The surface this binder covers, on a bacterial YraN family protein, is mostly one face of a helix, where arginines stand beside tryptophans and other nonpolar side chains. Nearby loops and a strand complete the patch. The binder is a helical miniprotein of 72 residues. All structures and binding changes here are a model's predictions for each variant, and none is measured.

Target sequence: MARRESRKSPPSGRFRRSGGIFLSPSGSGRWAERWVRCILRLRGWRILGSNVRTPFCEIDLLAVEGKTLVLVEVKFRRQRPQSRPLSHRQADRLRRGALWLNARRSGHDGVRIDLVEVYPGGGWPIWRIEHLRAAVVDGPELF

Starting binder sequence: DEEKRFFRALINDFELLLKDLREEKKNSDDPEEIEKLIRIVQKILRRVLKESFDKGYISAEELEEVKKVIDE

Folding the sequences together gives this model.
Amino acid sequence: MARRESRKSPPSGRFRRSGGIFLSPSGSGRWAERWVRCILRLRGWRILGSNVRTPFCEIDLLAVEGKTLVLVEVKFRRQRPQSRPLSHRQADRLRRGALWLNARRSGHDGVRIDLVEVYPGGGWPIWRIEHLRAAVVDGPELF
Amino acid sequence: DEEKRFFRALINDFELLLKDLREEKKNSDDPEEIEKLIRIVQKILRRVLKESFDKGYISAEELEEVKKVIDE
């Protein structure tokens, strides 16, 4: 039985320059997002979509772990991350996106926002994935 | 069924990952490191592909198509 997939969001723009023509390995970290998708699938997560648009932000990966709807933000880093993985503004947008999605989807018992950072590790495996579960903490939010 | 969909989605995502890594290698400051990642992905995809075919989740035609992508 063929599964009907939701329409993919178009890639946001083309490669963006940032002070030079070839600053990226793809600039967007597209392979890193796909690597994370593969790893989450191997862990048994169900991937609902990539580049999922909400009125507040675009979600890199939307998935389900068990009965929890998970918004996954993927960050490609040039080196091991420092402290502050998400700005206050980005975290707020993700929280609003999560509430918006939760109101429109059924079949899950909660919603969570995770951060996955991909960076060179210098060992094997060459690239490290650091998965920060519940990277956005609930707090007072305006309604 | 659900297991069949799981294996087919996995194959598809690994194929796309392989394609993305090959593109990355062309533009990378360290193509040897990217090549190591490619080798890992090829190994995983070969195992998933064989299991999927043995379970009847993909056709012989699909198997050969994916093999061409792996061996590219």
């Amino acid at each position: 039985m063929a599964r009907r997939e939701s329409r993919k969001s178009p890639p946001s723009g083309r490669f963006r320059r940032s002070g030079g023509i070839f600053l990226s390995p793809s600039g967007s970290g597209r392979w890193a997002e796909r690597w994370v998708r593969c790893i989450l699938r191997l862990r048994g997560w169900r991937i609902l979509g990539s580049n999922v648009r909400t009125p507040f932000c675009e979600i890199d990966l939307l998935a389900v772990e068990g009965k929890t709807l998970v918004l996954v933000e993927v960050k490609f880093r040039r080196q091991r991350p420092q402290s502050r993985p998400l700005s206050h503004r980005q975290a707020d947008r993700l929280r609003r996106g999560a509430l918006w999605l939760n109101a429109r989807r059924s079949g899950h018992d909660g919603v969570r926002i995770d951060l996955v950072e991909v960076y060179p590790g210098g060992g094997w495996p060459i690239w490290r994935i650091e998965h920060l579960r519940a990277a956005v903490v609930d707090g007072p939010e305006l309604f | 069924d659900e297991e069949k969909r799981f294996f087919r989605a996995l194959i598809n995502d690994f194929e796309l990952l392989l394609k993305d890594l090959r593109e990355e290698k062309k533009n990378s400051d360290d193509p040897e490191e990217i090549e190591k990642l490619i080798r890992i992905v090829q190994k995983i995809l070969r195992r998933v592909l064989k299991e999927s075919f043995d379970k009847g989740y993909i056709s012989a035609e699909e198997l050969e198509e994916v093999k061409k992508v792996i061996d590219e």

The binder's first helix lies along target Arg30, Trp31, Arg34, Trp35, Arg37, Cys38, Arg41 and Leu42. Its second helix meets Trp31, Trp35 and the stretch from Trp124 to Trp127. Each mutant is built on the best design so far, initially the starting binder, and compared with it. All changes are in the binder.

If p.Asp13Arg were the only difference from the starting design, would predicted binding remain the same? No, it would fall sharply, and this mutant cannot be placed reliably on the target. Binder Asp13, in the first helix, forms salt bridges with target Arg37 and Arg41. Arginine reverses its charge, probably turning attraction into repulsion.

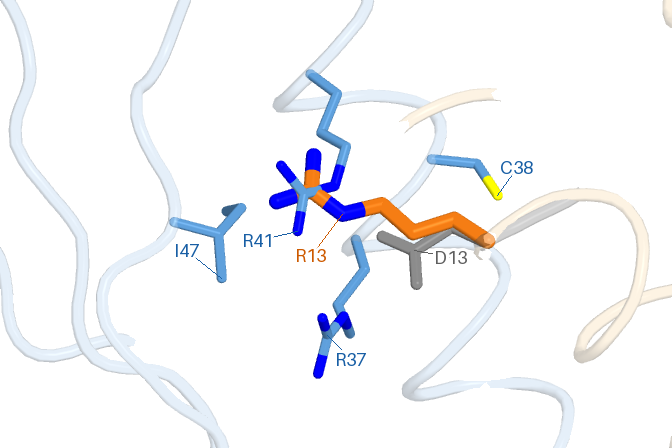
p.Asp13Arg laid onto the earlier pose near target Arg37, Cys38 and Arg41, with the old side chain gray, the new one orange and target residues blue. Throughout, dashed lines are the polar contacts of just the one model drawn; the text counts only contacts that most of the models share.

Is p.Asp13Asn predicted to make the binder stick better to the target? No, predicted binding is much worse, again with no dependable binding arrangement. Asparagine is nearly the shape of aspartate but is neutral. Simply removing the charge is costly, which suggests that target Arg37 and Arg41 need an acidic partner here. Asp13 stays.

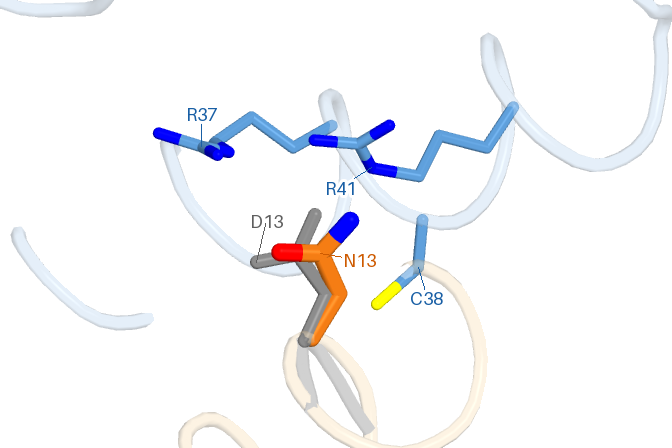
p.Asp13Asn laid onto the earlier pose near target Arg37, Cys38 and Arg41.

Is the p.Asn12Gln mutant predicted to bind less well than the best design so far? No, comparable binding is predicted. Although it neighbours Asp13 in the first helix, position 12 makes no lasting contact with the target as either amide, so the extra length has little to act on. Asn12 stays.

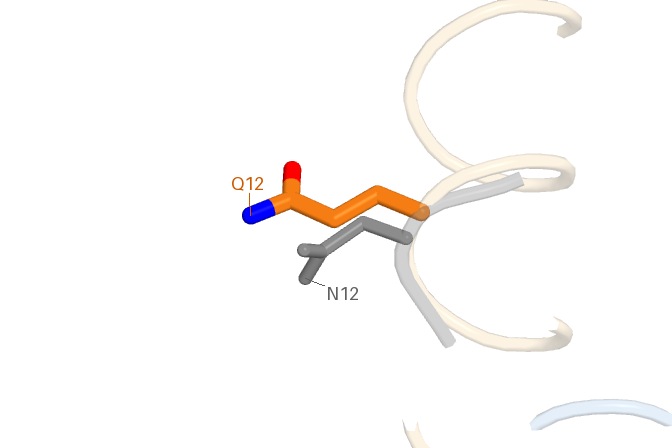
p.Asn12Gln, with no target residue close enough to draw.

Does p.Leu16Asn make the modelled association less stable? No, predicted stability is about the same. Binder Leu16, in the first helix, rests against target Arg34, and asparagine does too. Binder Asp13 gains a salt bridge to Arg34 and binder Leu37 reaches target Ile126, without a net benefit. This contact apparently does not require a nonpolar residue, but Leu16 is retained.

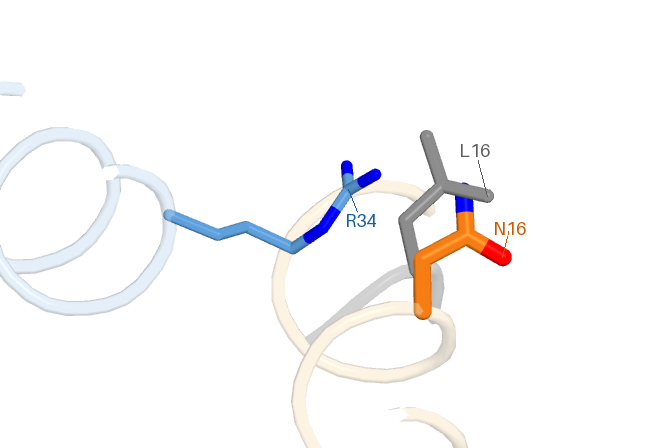
p.Leu16Asn beside target Arg34.

Relative to the best design so far, is p.Asp13Trp + p.Leu17Phe + p.Val41Tyr predicted to be a tighter or a looser binder? Far looser, by prediction, with no trustworthy placement. Aromatic rings replace the salt-bridging Asp13, the Leu17 that lies against target Arg34, Trp35 and Cys38, and the second helix's Val41, which meets target Trp35. Losing the acid could be enough, given the earlier mutants, and crowding may add to it. The effects cannot be separated, and none of the changes is kept.

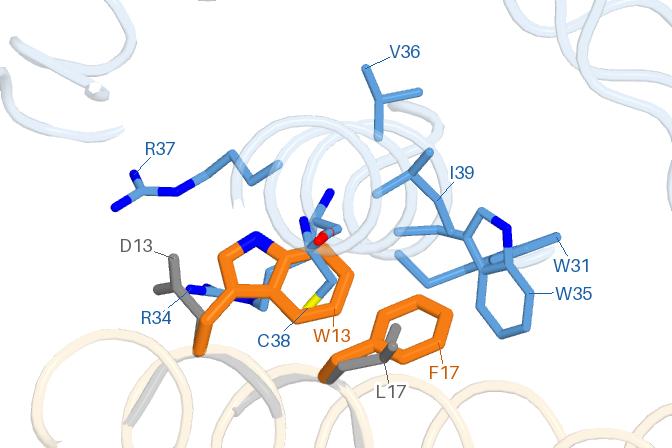
p.Asp13Trp and p.Leu17Phe laid onto the earlier pose near target Trp31, Arg34, Trp35, Arg37 and Cys38.

In terms of predicted binding, is p.Leu17Gly an improvement or a regression? A large regression, leaving the model unsure where the binder sits. Binder Leu17 fills the space among target Arg34, Trp35 and Cys38 in the middle of the interface. Glycine probably leaves a cavity there and may also loosen the first helix. Leu17 stays.

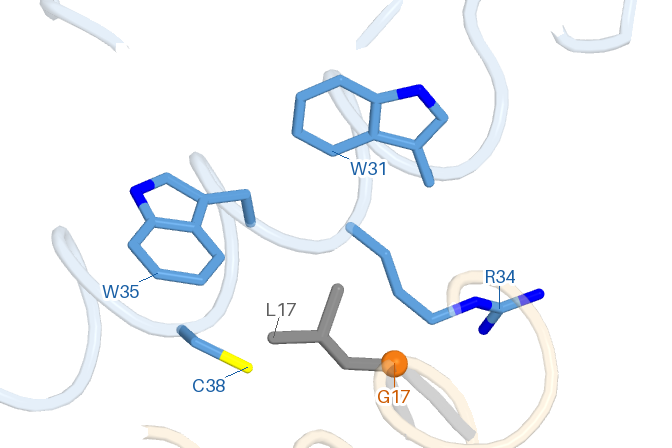
p.Leu17Gly laid onto the earlier pose near target Trp31, Arg34, Trp35 and Cys38.

With p.Ile34Met as the only difference, would predicted binding remain the same? No, it would increase. Binder Ile34, in the second helix, only grazes target Trp127, whereas methionine lies against both Trp127 and Trp31. Its longer, flexible side chain plausibly reaches rings that branched isoleucine cannot. The binder also shifts: its Asp13 closes on target Arg37, its Glu24 meets Ser28, and its Asp29 forms a salt bridge with Arg78. This mutant becomes the best design so far.

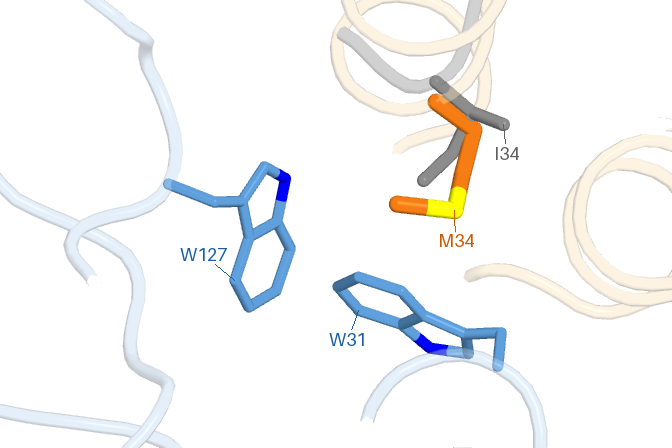
p.Ile34Met beside target Trp31 and Trp127.

Is p.Leu21Tyr expected to help the binder stick to the target? No, predicted binding is far worse, and no reliable complex emerges. Binder Leu21, in the first helix, sits against target Trp31. Tyrosine can pair well with tryptophan, but its rigid ring and hydroxyl probably do not fit the space that leucine occupies here. Leu21 stays.

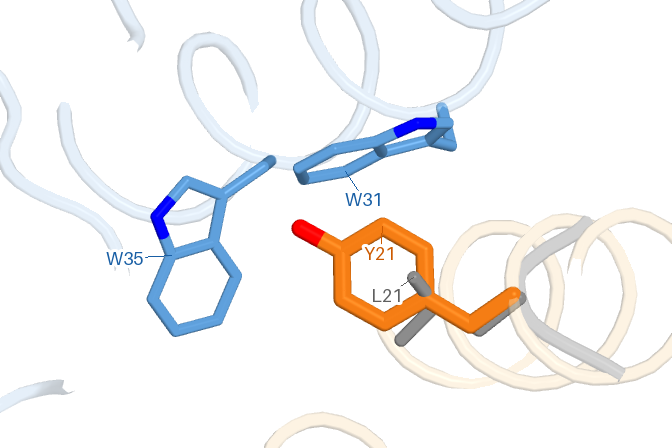
p.Leu21Tyr laid onto the earlier pose near target Trp31 and Trp35.

Would p.Ala9Lys be expected to bind less well than the best design so far? Yes, weaker binding is predicted. Binder Ala9, in the first helix, just brushes target Arg41. Lysine makes fuller contact, but the binder shifts and its Asp29 loses the salt bridge to target Arg78. A positive charge beside Arg41 is the likely problem, and the change is dropped.

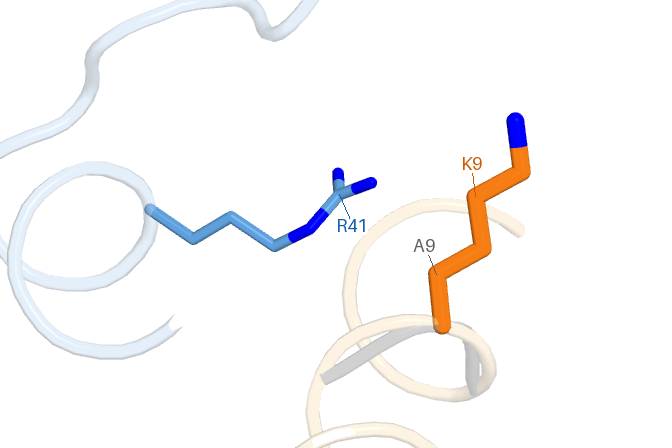
p.Ala9Lys beside target Arg41, with the old binder laid onto the new pose.

Does p.Asp20Ser destabilize the modelled association? Yes, the complex is predicted to be less stable. Binder Asp20, in the first helix, touches target Arg30 and Trp31 and forms salt bridges with Arg30 and Arg34. Serine keeps the Trp31 contact and hydrogen-bonds to Arg34, but lets go of Arg30. A neutral hydroxyl seems a poor substitute for an acid between arginines, so Asp20 stays.

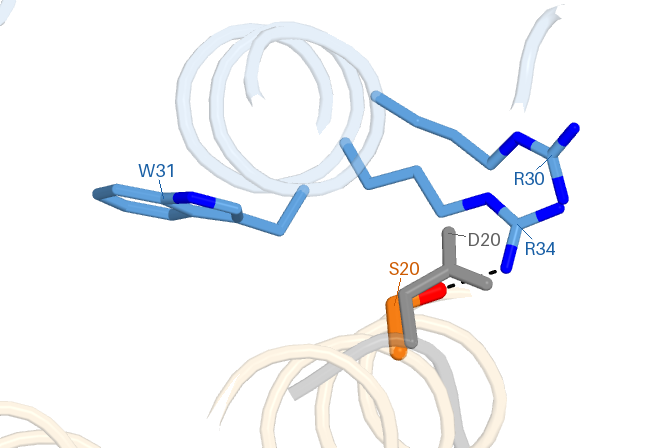
p.Asp20Ser among target Arg30, Trp31 and Arg34.

Is p.Ala9Val predicted to be a tighter or a looser binder than the best design so far? Neither; predicted affinity is about level. Valine rests against target Arg41 more fully than alanine, and binder Asp13 gains contact with target Cys38. Added bulk is tolerated, which supports the idea that lysine's trouble here is its charge or length. Ala9 remains.

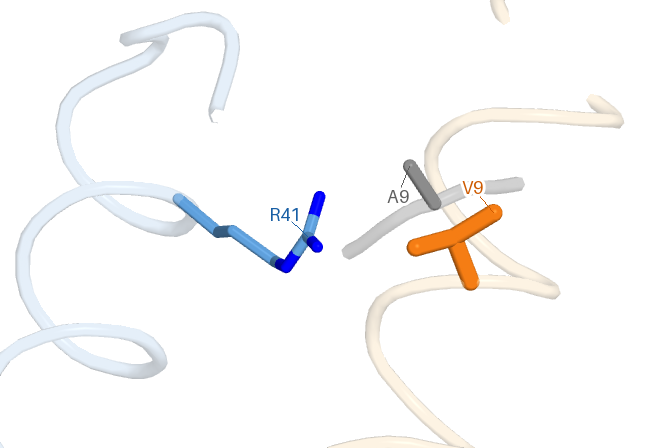
p.Ala9Val beside target Arg41.

For predicted binding, is p.Asp20Ser + p.Leu37Glu + p.Ile40Leu an improvement or a regression? A severe regression, with no credible docking arrangement. Serine at position 20 already hurts alone, but less, so the second-helix changes probably add to the damage. Glutamate puts a charge where Leu37 nestles against target Trp31, Trp35 and Trp127, making it a likelier cause than the mild swap at Ile40, near target Trp124. Neither is tested alone, and the whole set is discarded.

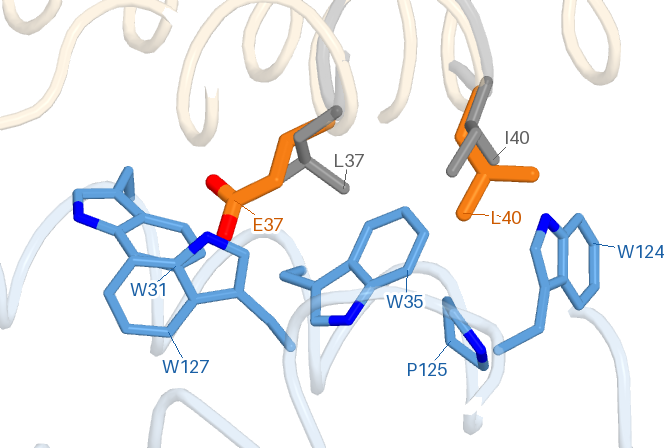
p.Leu37Glu and p.Ile40Leu laid onto the earlier pose near target Trp31, Trp35, Trp124, Pro125 and Trp127.

If p.Leu37Phe were the only difference, would predicted binding stay the same? No, it would increase. Phenylalanine meets the same target residues as leucine, Trp31, Trp35 and Trp127, and its broad ring probably fills this aromatic cluster better. Binder Ala9 gains contact with target Arg41. The improvement comes even though binder Asp13 sits less snugly against target Arg37, Met34 leaves Trp31, and Asp29 loses its salt bridge to Arg78. Phe37 is carried forward alongside Met34.

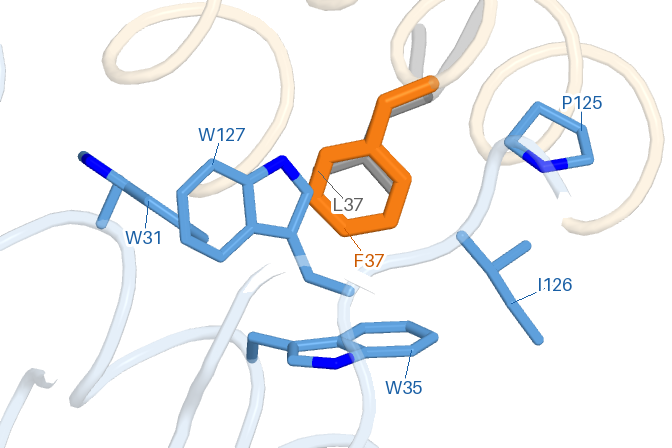
p.Leu37Phe among target Trp31, Trp35, Ile126 and Trp127.

Is p.Ile11Thr + p.Glu15Ile + p.Glu24Tyr predicted to make the binder stick better? Yes, predicted binding improves. All three lie in the first helix, but positions 11 and 15 have no sustained target contact before or after. Glu24 touches only target Trp31, while tyrosine also covers Ser26 and Ser28. Binder Asp13 gains contact and a salt bridge with target Arg34, and binder Phe37 reaches Ile126. The tyrosine's wider coverage is a plausible explanation, though this mutant does not isolate it. All three changes are carried forward.

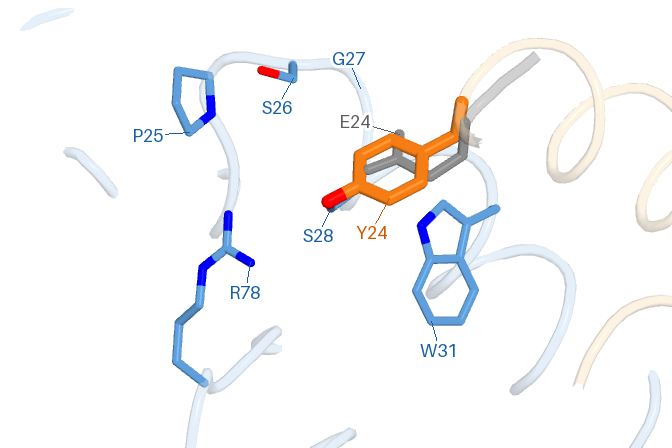
p.Glu24Tyr near target Ser26, Gly27, Ser28, Trp31 and Arg78.

On this new background, would p.Asn12Gln be expected to bind less well? No, comparable binding is again predicted. Position 12 still stays clear of the target. Binder Asp13 loses its contact and salt bridge with target Arg34 at no evident cost, suggesting that this pairing is optional. Asn12 is kept.

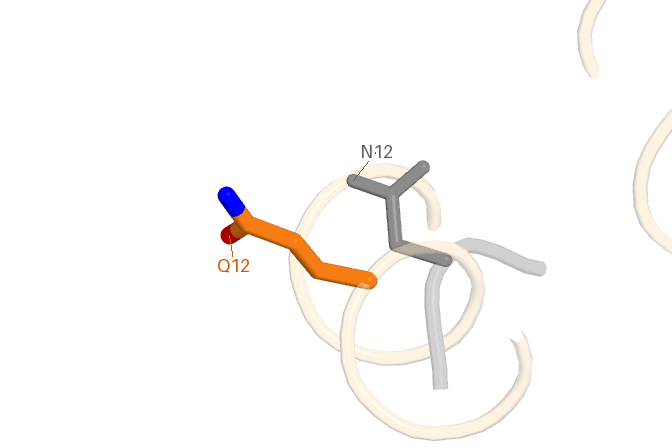
p.Asn12Gln, with no target residue near enough to be shown.

Does p.Leu16Pro make the modelled association less stable? Yes, predicted stability drops. Proline still touches target Arg34, and binder Ile40 gains contact with Trp124, but binder Phe6 loses Arg41 and Asp13 loses Arg34. Since asparagine is tolerated here, the likely cause lies in the backbone: proline cannot donate a helical hydrogen bond and may bend the first helix. Leu16 stays.

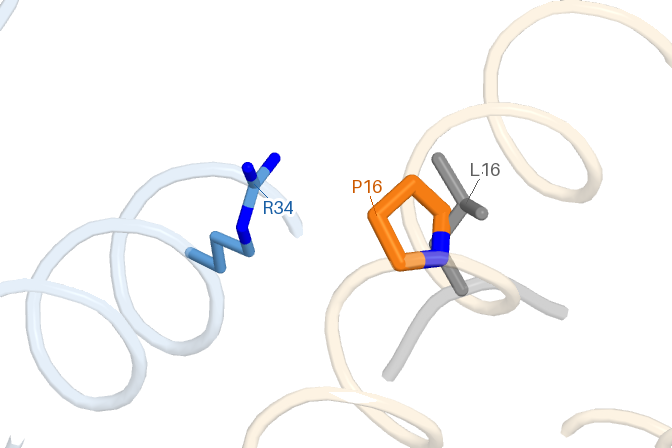
p.Leu16Pro beside target Arg34.

Relative to the best design so far, is p.Tyr24Lys predicted to be tighter or looser? Much looser, according to the prediction. Lysine keeps the contact with target Trp31 but gives up Ser26 and Ser28. The earlier glutamate also lacks those serine contacts just before tyrosine replaces it, so lost coverage may be only part of the reason. A positive charge near target Arg78 could contribute as well. Tyr24 is retained.

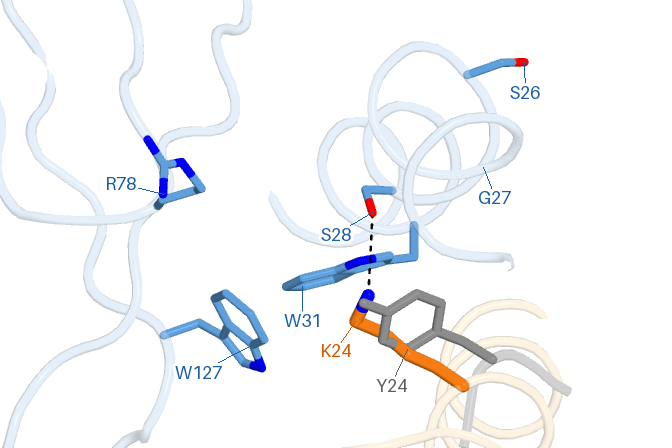
p.Tyr24Lys near target Ser26, Ser28, Trp31, Arg78 and Trp127.

In predicted binding, is p.Val69Leu an improvement or a regression? Neither; it performs on par. Position 69 lies in the binder's third helix, where neither valine nor leucine engages the target. Exchanging similar nonpolar residues away from the interface appears to matter little, and Val69 stays.

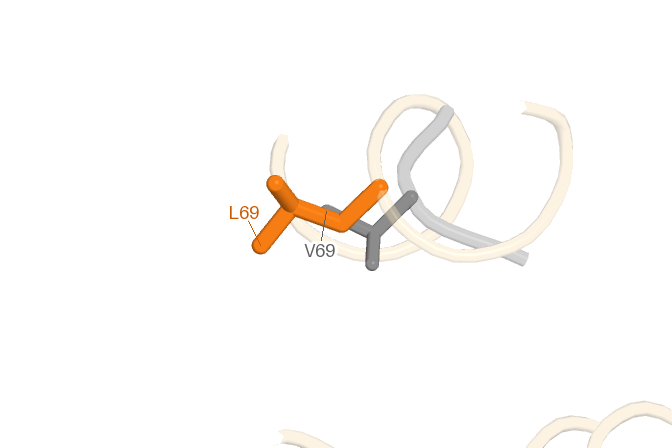
p.Val69Leu, with no target residue within drawing range.

With only p.Lys36Asn changed, would predicted binding remain the same? Yes, roughly. Binder Lys36, in the second helix, leans on Pro125 in a target loop, which the shorter asparagine only skims. This peripheral contact seems to contribute little, and Lys36 is kept.

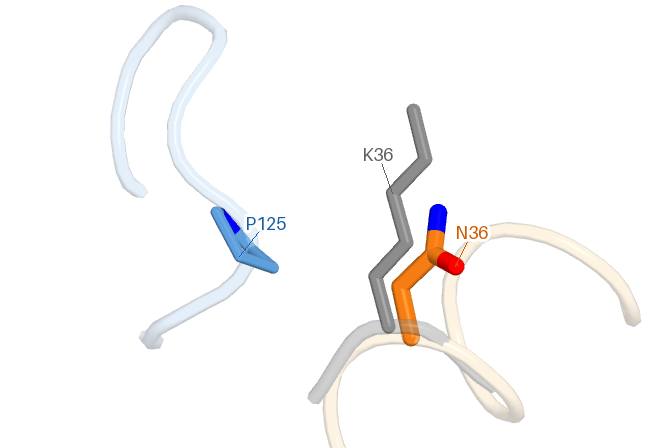
p.Lys36Asn beside target Pro125.

The best design overall is p.Ile11Thr + p.Glu15Ile + p.Glu24Tyr + p.Ile34Met + p.Leu37Phe. It is predicted to bind far better than the starting design, with a confidently modelled interface.

Final binder sequence: DEEKRFFRALTNDFILLLKDLREYKKNSDDPEEMEKFIRIVQKILRRVLKESFDKGYISAEELEEVKKVIDE

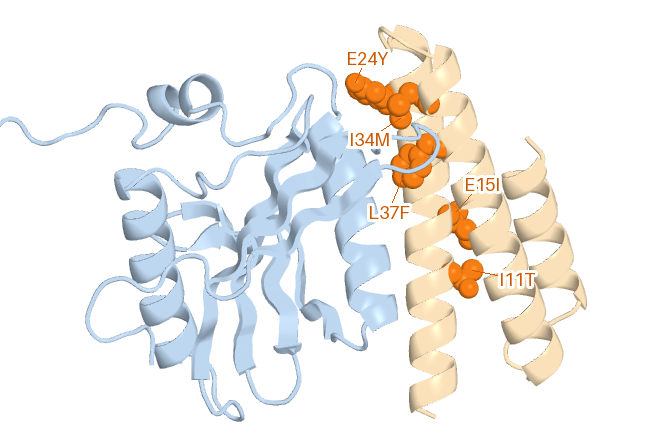
The whole final complex, with the target pale blue, the binder pale orange and the side chains that differ from the start as orange spheres.

Against this target, the predictions favor acids facing the arginines and well-fitted nonpolar groups facing the tryptophans. Binder position 13 needs its negative charge for target Arg37 and Arg41, and position 20 does better with aspartate than serine beside Arg30 and Arg34. Leucine suits position 17, against Trp35 and Cys38, and position 21, against Trp31. Binder Phe6, Leu10 and Phe14 cover the Cys38, Arg41 and Leu42 end of the patch, though they are never varied.

Around target Trp31, Trp35 and Trp127, the predictions favor flexible methionine at binder position 34 and aromatic phenylalanine at 37. They also favor tyrosine at 24, spanning Trp31, Ser26 and Ser28, although it arrives with other changes. Positions 12, 36 and 69 accept the substitutions tried, as do 9 with valine and 16 with asparagine. The predictions argue against positive charge at 9, 13 or 24, glycine at 17, tyrosine at 21, proline at 16 and, less certainly, an acid at 37 among the target's tryptophans.